Engineer: The target is a bacterial UBP-type domain-containing protein.

Target sequence: MAQECAHLDQIRITDTDKHVCEDCVKTGSSWVHLRLCLSCGHVGCCDSSPNRHASKHFITSGHPLVRSIEAGESWVWCYVDRVVAGELAE

Starting nanobody, numbered sequentially along the chain: QVQLVESGGGLVQAGDSLRLSCAASGRTSSIIYEGWFRQAPGKERERVASIFVSYGTTDYADSVKGRFTISRDNAKRTLYLQMNTLKPEDTAVYYCAALDRYNTWYWGQGTQVTVSS

Backbone model:
């Protein structure tokens, strides 16, 4: 069940063909899982990854919402409200 | 396994052009991202240009935009870097790199490019 989130009106992008962490590839680094920024389309690595680029993107951009782009996952996370804010269809 | 072999480096004058080639062999069907990196003495390796294999989207370091062009010949499994208007600051060892869908990087041995004034 989705939690209340005040930021769903900031969704602009819901899908991507990019299956790499955009920042890791600039240095030849690796990641564990990928997150898509729903405001601008940035693809960054998850917090279990060495570099944690999705969280860093939130810190620098203020964009509140990411979705998982891992197979079988559909959840949306809000960094500001710290909740699962919903799900998006593949 | 994927093997990458660079060629086309050399010594040139400022303002000249040079074209680098990267021949890929082995199990290349899983490659999703390719690029050129360079490393000058005493500096960290930096990404110069890159391409998403299936989508064709390219990206460039700011220092080479407008001068360098990355391209790929799928039939030959060869990645190219066309370097125009070369500057002494472009002097470096240039590496070809590829990333597969299993998150593994493959690197060439590098080819030297030296630009004299």
């Amino acid at each position: 069940m989705a939690q209340e989130c005040a930021h769903l009106d900031q969704i602009r992008i819901t899908d991507t063909d990019k299956h790499v962490c955009e920042d890791c590839v600039k240095t030849g680094s690796s990641w564990v899982h990928l997150r898509l920024c729903l405001s601008c389309g940035h693809v960054g690595c998850c917090d279990s990854s060495p570099n944690r680029h999705a969280s860093k993107h939130f810190i620098t951009s203020g964009h509140p919402l990411v979705r998982s782009i891992e197979a079988g996952e559909s959840w949306v996370w809000c960094y500001v409200d710290r909740v699962v804010a919903g799900e998006l269809a593949e | 396994q994927v093997q990458l072999v660079e060629s086309g480096g050399g010594l040139v004058q400022a303002g000249d052009s040079l074209r680098l080639s990267c021949a890929a062999s082995g199990r290349t069907s899983s490659i999703i991202y390719e690029g050129w990196f360079r490393q000058a003495p005493g500096k960290e390796r930096e990404r110069v240009a890159s391409i998403f294999v299936s989508y064709g989207t390219t990206d460039y370091a700011d220092s080479v935009k407008g001068r360098f062009t990355i391209s790929r010949d799928n039939a030959k499994r060869t990645l190219y870097l066309q370097m125009n208007t070369l500057k002494p600051e472009d002097t470096a060892v240039y590496y070809c790199a590829a990333l597969d869908r299993y998150n593994t990087w493959y690197w060439g041995q590098g080819t030297q490019v030296t630009v004299s004034s």

Analyst: Every structure and outcome here is a computed prediction, untested by experiment.

Engineer: Take Trp105→Val, in the nanobody's CDR3. In which direction does it push predicted binding?

Analyst: The starting design, our reference, has no reliable pose, so Trp105 has no known partners. The push is downward. The variant is equally hard to place, which leaves the cause unclear.

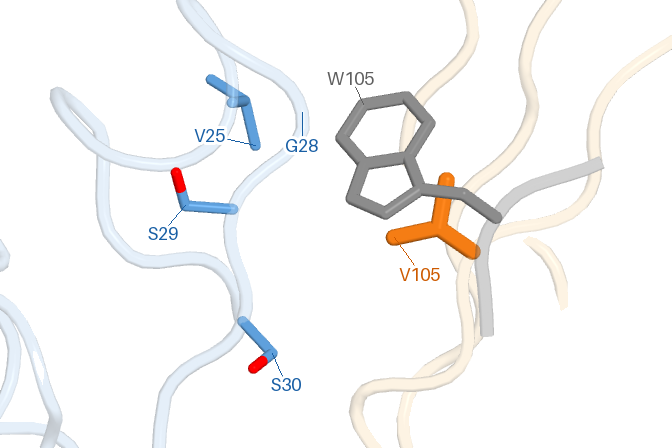
Trp105→Val near target Val25 and Gly28 to Ser30, with the old side chain gray, the new one orange and the target blue. Dashes in these pictures mark polar contacts in a single prediction; the description keeps to bonds found in a majority of the models.

Engineer: Tyr33, in CDR1, also has no dependable contacts. With Tyr33→Arg, would predicted binding suffer?

Analyst: Yes, it would. No trustworthy pose emerges to show why.

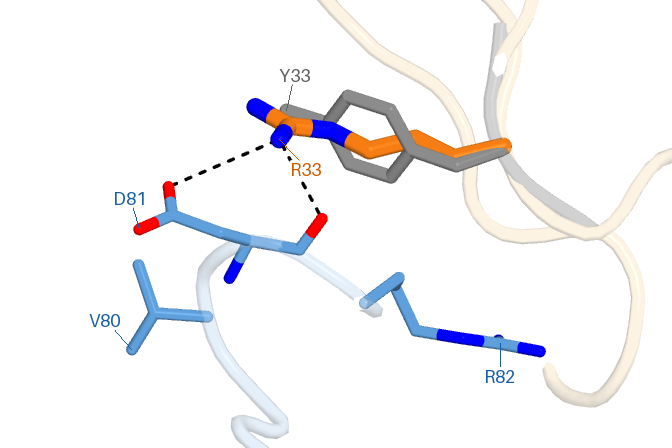
Tyr33→Arg near target Val80, Asp81 and Arg82, with the old binder overlaid on the new pose.

Engineer: Is the Trp105→Leu variant predicted to bind less well than the reference?

Analyst: Yes, weaker binding is predicted, again without a settled pose. Both aliphatic replacements fall short, hinting that greasiness alone cannot replace the indole ring.

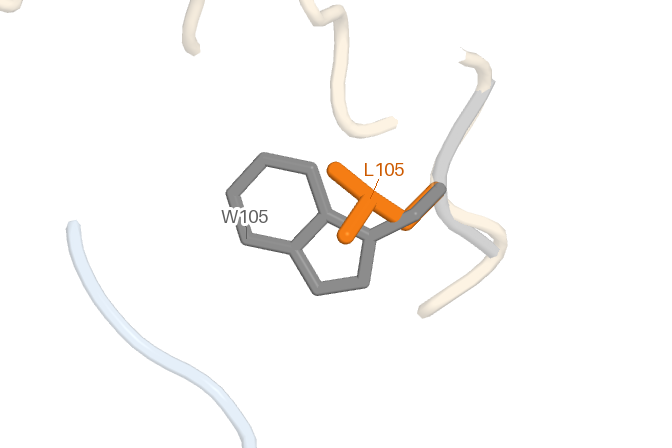
Trp105→Leu, with the old binder overlaid on the new pose and no target residue close by.

Engineer: Is Tyr33→Phe with Leu99→Phe, in CDR3, something I'd regret ordering?

Analyst: Probably. Predicted binding gets worse. Neither position has reliable contacts before or after, and the two effects can't be separated.

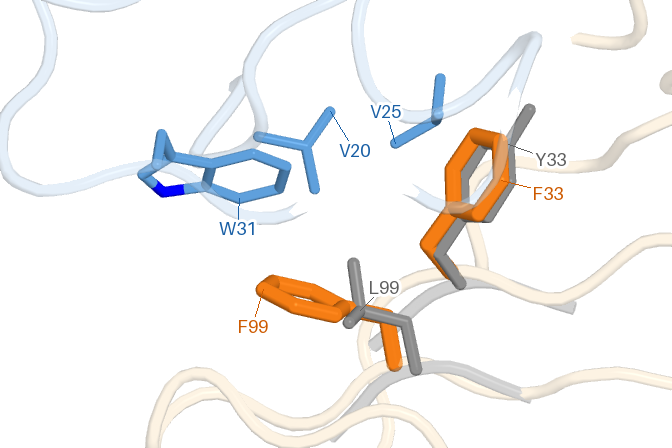
Tyr33→Phe and Leu99→Phe with target Val20, Val25 and Trp31.

Engineer: At the same positions, is predicted binding preserved, improved or reduced following Tyr33→Leu with Leu99→Val?

Analyst: Greatly improved, in the prediction, and a credible pose appears. Leu33 rests against target Val20 and Val25, and Val99 against target Trp31. Compact nonpolar side chains plausibly suit this hydrophobic patch, though this variant alone can't divide the credit. It becomes the reference.

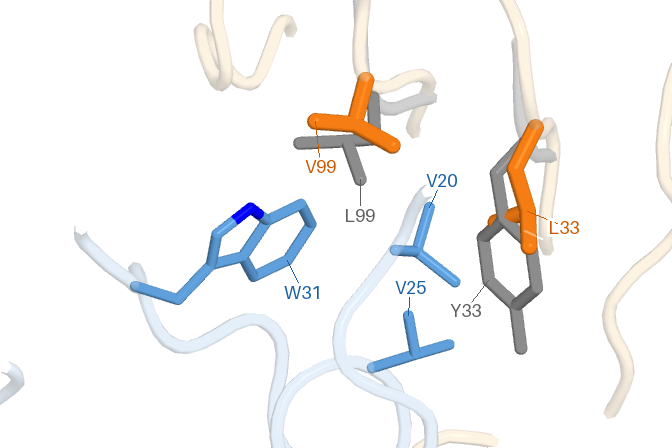
Tyr33→Leu and Leu99→Val with target Val20, Val25 and Trp31.

Engineer: Which way does Val99→Leu push things, restoring the original residue beside target Trp31?

Analyst: Predicted binding goes down. Leucine still meets Trp31, but the nanobody's Asn103 loses its hydrogen bond to that residue and picks up contact with target Ser30. The longer side chain may nudge the loop. The pose survives, and this variant differs from the start only by Leu33, so Leu33 is enough to establish it.

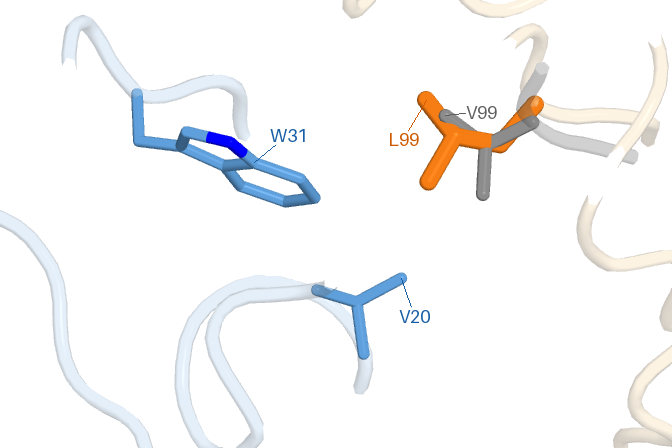
Val99→Leu with target Val20 and Trp31.

Engineer: Leu33 covers the two target valines, and Ser50 in CDR2 just grazes Val25. Would modelled binding suffer with Leu33→Trp and Ser50→Phe?

Analyst: Yes, badly, according to the prediction, and the pose becomes uncertain. Two large rings may crowd the space around Val25, though either could be responsible.

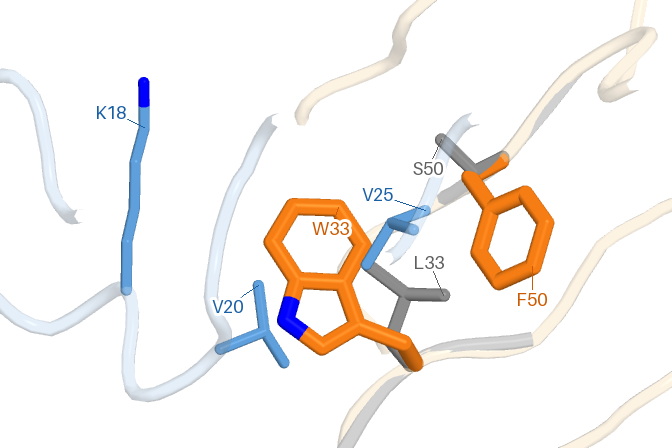
Leu33→Trp and Ser50→Phe overlaid on the earlier pose, with target Lys18, Val20 and Val25.

Engineer: Trp105 lies against target Val25 and Gly28 and hydrogen-bonds to the Ser29 backbone. Is weaker binding expected from Trp105→Gln together with Leu33→Phe?

Analyst: Yes, far weaker binding is expected, with no dependable pose. Glutamine can donate a hydrogen bond but lacks the broad ring face. That may matter, although the change at 33 confounds it.

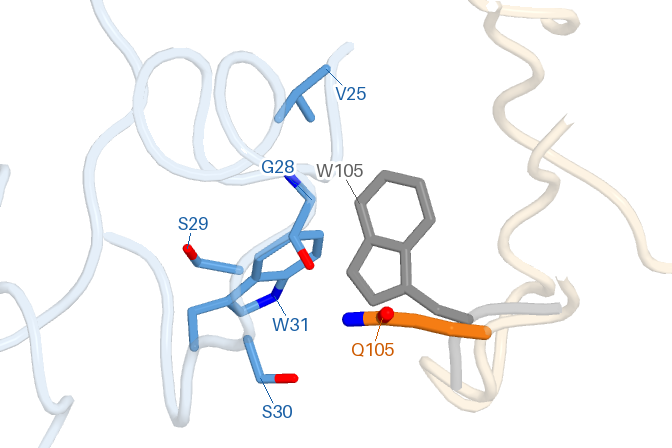
Trp105→Gln overlaid on the earlier pose, with target Val25 and Gly28 to Trp31.

Engineer: Would I regret ordering Leu33→Arg, at the position facing target Val20 and Val25?

Analyst: Very likely. Predicted binding falls sharply and the pose dissolves. Valines offer a charged group nothing to pair with, so burying arginine there is probably costly.

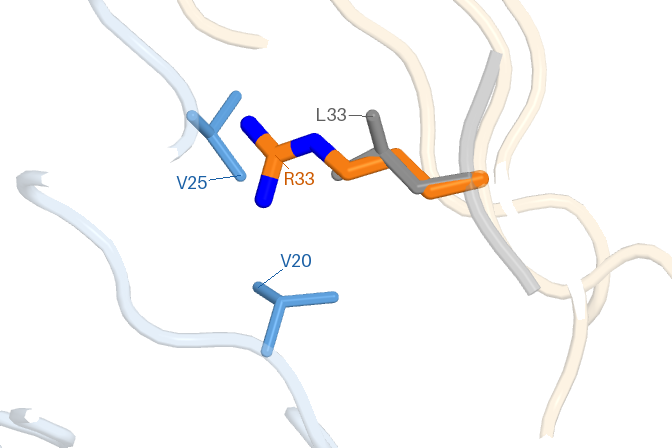
Leu33→Arg overlaid on the earlier pose, with target Val20 and Val25.

Engineer: Ser50 only brushes target Val25. Is computed binding preserved, improved or reduced by Ser50→Arg?

Analyst: Heavily reduced, as modelled, and the nanobody can't be placed reliably. Both variants that enlarge this residue fare badly, suggesting that its light contact reflects a tight space.

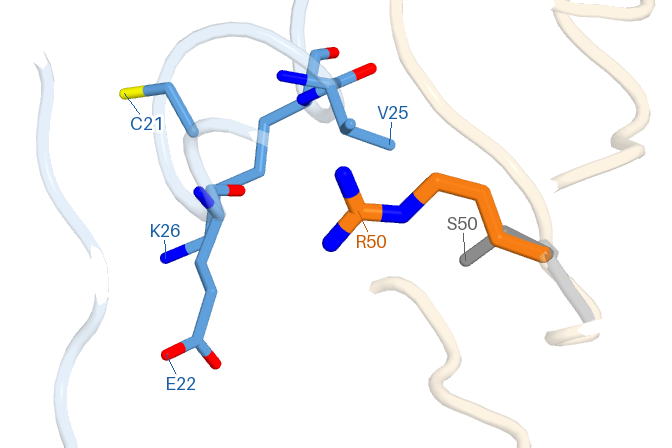
Ser50→Arg overlaid on the earlier pose, with target Cys21, Glu22, Val25 and Lys26.

Engineer: Ile32 in CDR1 touches target Val20, and Val99 touches target Trp31. Where do Ile32→Ser and Val99→Phe together send predicted binding?

Analyst: Steeply downward, leaving no convincing pose. Serine gives up hydrophobic surface, while phenylalanine adds bulk where even leucine does worse than valine. Either could explain it.

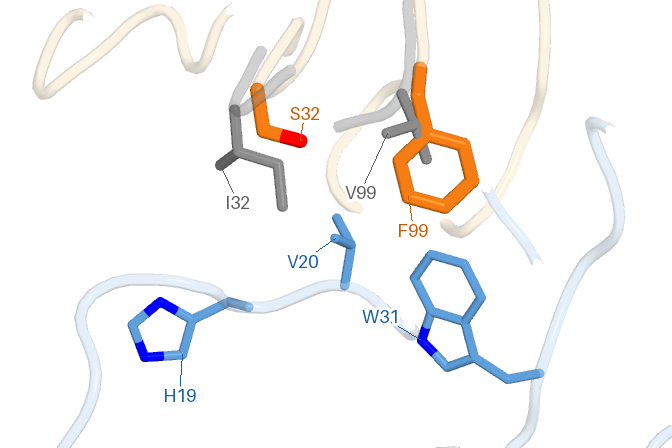
Ile32→Ser and Val99→Phe with target His19, Val20 and Trp31.

Engineer: Asn103 in CDR3 contacts target Trp31, as Val99 does, and also hydrogen-bonds to it. Would modelled binding suffer with Val99→Leu and Asn103→Gln?

Analyst: Yes, predicted binding suffers. Both new residues still touch Trp31, and Gln103 bonds to its backbone. However, the nanobody's Ile32 loses target Val20, and its Trp107 loses target Gly28. Leu99 is already unfavorable alone, so glutamine may not be at fault.

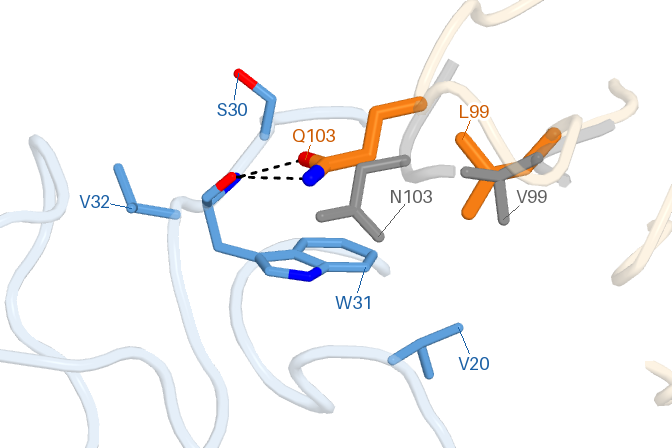
Val99→Leu and Asn103→Gln with target Val20, Ser30, Trp31 and Val32.

Engineer: Is weaker binding predicted for Trp105→Arg alone, replacing the ring against target Val25 and Gly28?

Analyst: Yes, much weaker binding is predicted, and the pose is no longer credible. Every substitution here points the same way. The indole probably matters because it combines a rigid, flat surface with a donor for the target's Ser29 backbone.

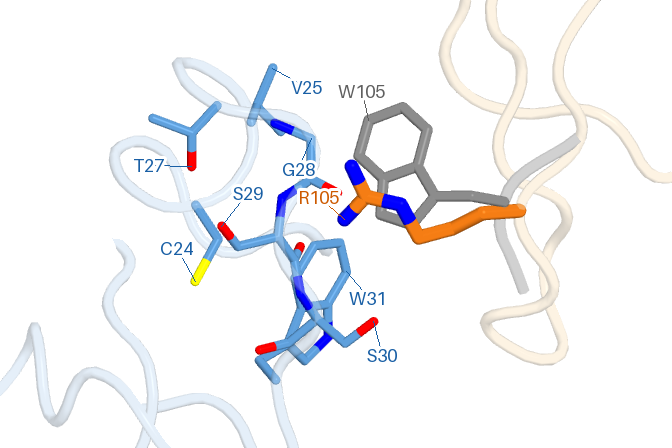
Trp105→Arg overlaid on the earlier pose, with target Cys24, Val25 and Thr27 to Trp31.

Engineer: Ser54 in CDR2 has no consistent contact with the target. Is Ser54→Arg an order I'd regret?

Analyst: No, it improves predicted binding and becomes the reference. Arg54 makes no lasting contact either, but hydrogen bonds appear elsewhere, from framework Arg45 to the target's Thr27 backbone and from Asn103 to the target's Val32 backbone. The contacts don't explain how the mutation brings that about.

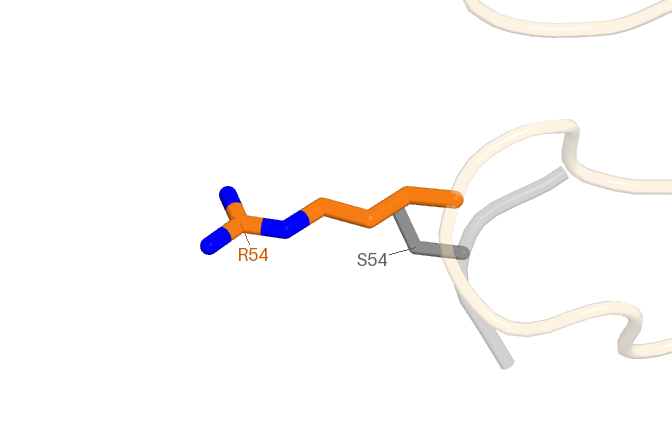
Ser54→Arg, with no target residue close enough to show.

Engineer: So Asn103 now touches target Trp31 and bonds to both it and the Val32 backbone. Is modelled binding preserved, improved or reduced following Asn103→Tyr?

Analyst: Improved, by prediction. Tyr103 spreads across target Trp31, Val32, Leu34 and Glu70 and hydrogen-bonds to Glu70. The nanobody's Arg45 also gains a bond to the target's Gly28 backbone. A ring with a polar tip seems well matched to a hydrophobic surface edged by an acid. This is the new reference, with Leu33, Val99 and Arg54 carried along.

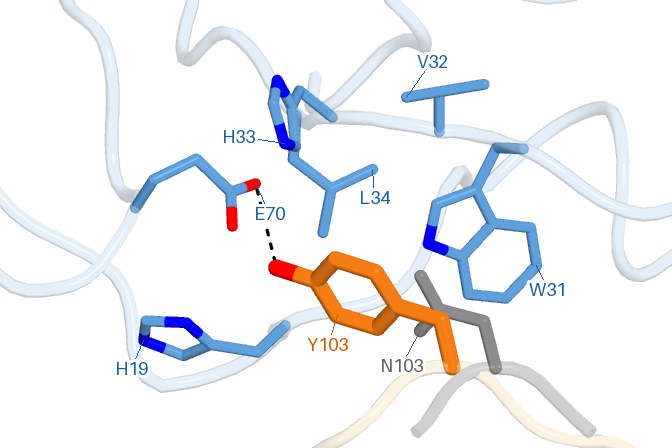
Asn103→Tyr with target His19, Trp31 to Leu34, and Glu70.

Engineer: In which direction does Tyr103→Leu push predicted binding, given those contacts and the bond to target Glu70?

Analyst: Far downward, as computed, and no reliable pose remains. Asparagine, glutamine and tyrosine all form hydrogen bonds here and keep a pose, whereas leucine's side chain cannot form one. The position seems to need a polar group.

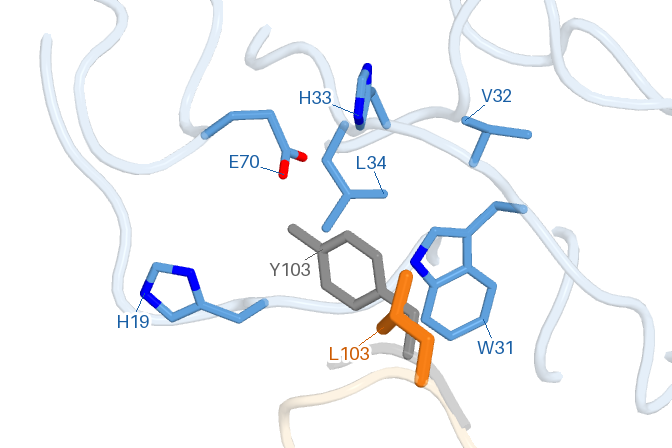
Tyr103→Leu with target His19, Trp31 to Leu34, and Glu70.

Engineer: In this reference Leu33 touches target Val20, while Thr104 in CDR3 has no regular partner. Would computed binding suffer with Leu33→Tyr and Thr104→Asn?

Analyst: Yes, it is predicted to weaken, though a pose holds. Tyr33 reaches target Val20 and Val25, and Asn104 stays unengaged. The nanobody's Phe52 gains contact with target Asp17, while its Tyr55 and Thr57 form backbone hydrogen bonds with that residue. Meanwhile Ile32 loses target Val20, and framework Phe37 loses target Thr27 and Gly28. The ring may tilt the nanobody toward Asp17 at the expense of hydrophobic packing, but neither mutation is isolated.

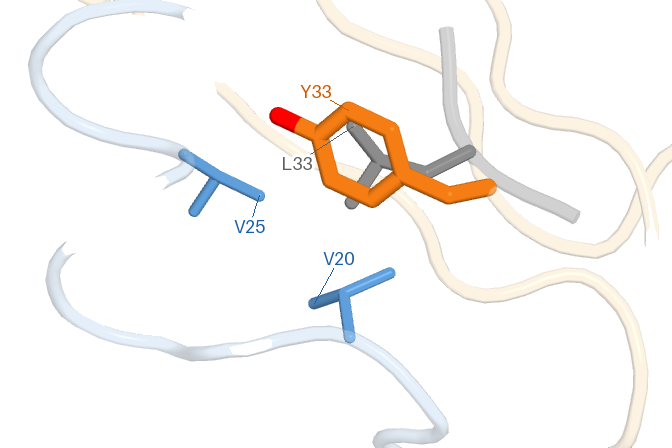
Leu33→Tyr with target Val20 and Val25.

Engineer: Val53 in CDR2 makes no persistent target contact. Is the Val53→Thr variant expected to bind less well than the reference?

Analyst: No, comparable binding is expected. Thr53 also stays clear of the target, while Leu33 trades target Val20 for Val25. A similarly shaped residue outside the contact surface probably changes little. The reference keeps valine.

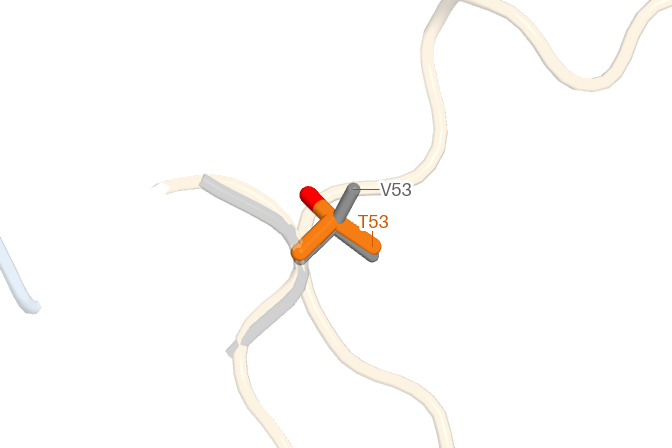
Val53→Thr, with no target residue close enough to show.

Engineer: Thr57 in CDR2 skims target Lys18. Would I regret ordering Thr57→Ser?

Analyst: Not really. Predicted binding is about the same. Ser57 has no sustained contact, so that light touch probably contributes little. The reference stands.

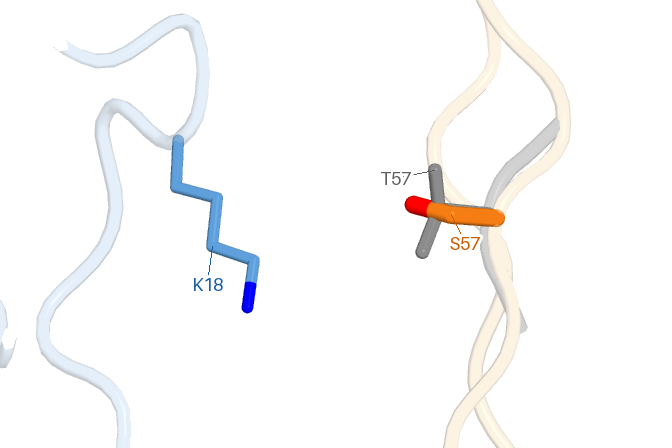
Thr57→Ser with target Lys18.

Engineer: Which design comes out best overall?

Analyst: The one carrying Tyr33→Leu, Ser54→Arg, Leu99→Val and Asn103→Tyr. It has a confidently modelled interface and is predicted to bind far better than the start.

Its sequence is: QVQLVESGGGLVQAGDSLRLSCAASGRTSSIILEGWFRQAPGKERERVASIFVRYGTTDYADSVKGRFTISRDNAKRTLYLQMNTLKPEDTAVYYCAAVDRYYTWYWGQGTQVTVSS

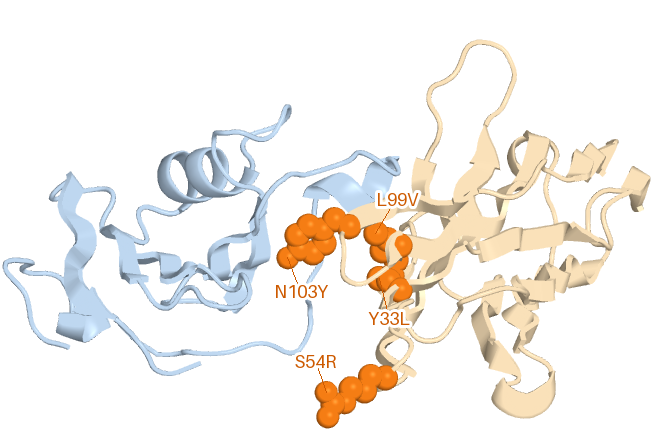
The final complex, with the target pale blue, the nanobody pale orange and the side chains that differ from the start as orange spheres.

Engineer: What does this target want from a binder?

Analyst: The predictions favor hydrophobic cover from target Val20 and Val25 across to Trp31, supported by a few hydrogen bonds. In CDR1, Ile32 and Leu33 cover target Val20, with Ile32 also reaching His19. In CDR3, position 99 favors a small valine against target Trp31. Position 103 favors tyrosine, which spans target Trp31, Val32 and Leu34 and bonds to Glu70. Position 105 favors tryptophan, lying over target Val25, Gly28, Ser30 and Trp31 and bonding to the Ser29 backbone.

The framework takes part too, though its residues aren't varied here. Phe37 and Trp107 meet target Gly28, Arg45 bonds to that glycine's backbone, and Arg47 lies along target Val25 and Lys26 with a backbone-to-backbone bond to Lys26. In CDR2, Phe52 touches target Lys18 and Val20, and Tyr55 touches target Asp17. Arg54 is favored for reasons the contacts leave open, while positions 53 and 57 tolerate conservative swaps.

The predictions argue against arginine at 33, large side chains at 50, anything bulkier than valine at 99, a purely nonpolar leucine at 103, and replacing Trp105.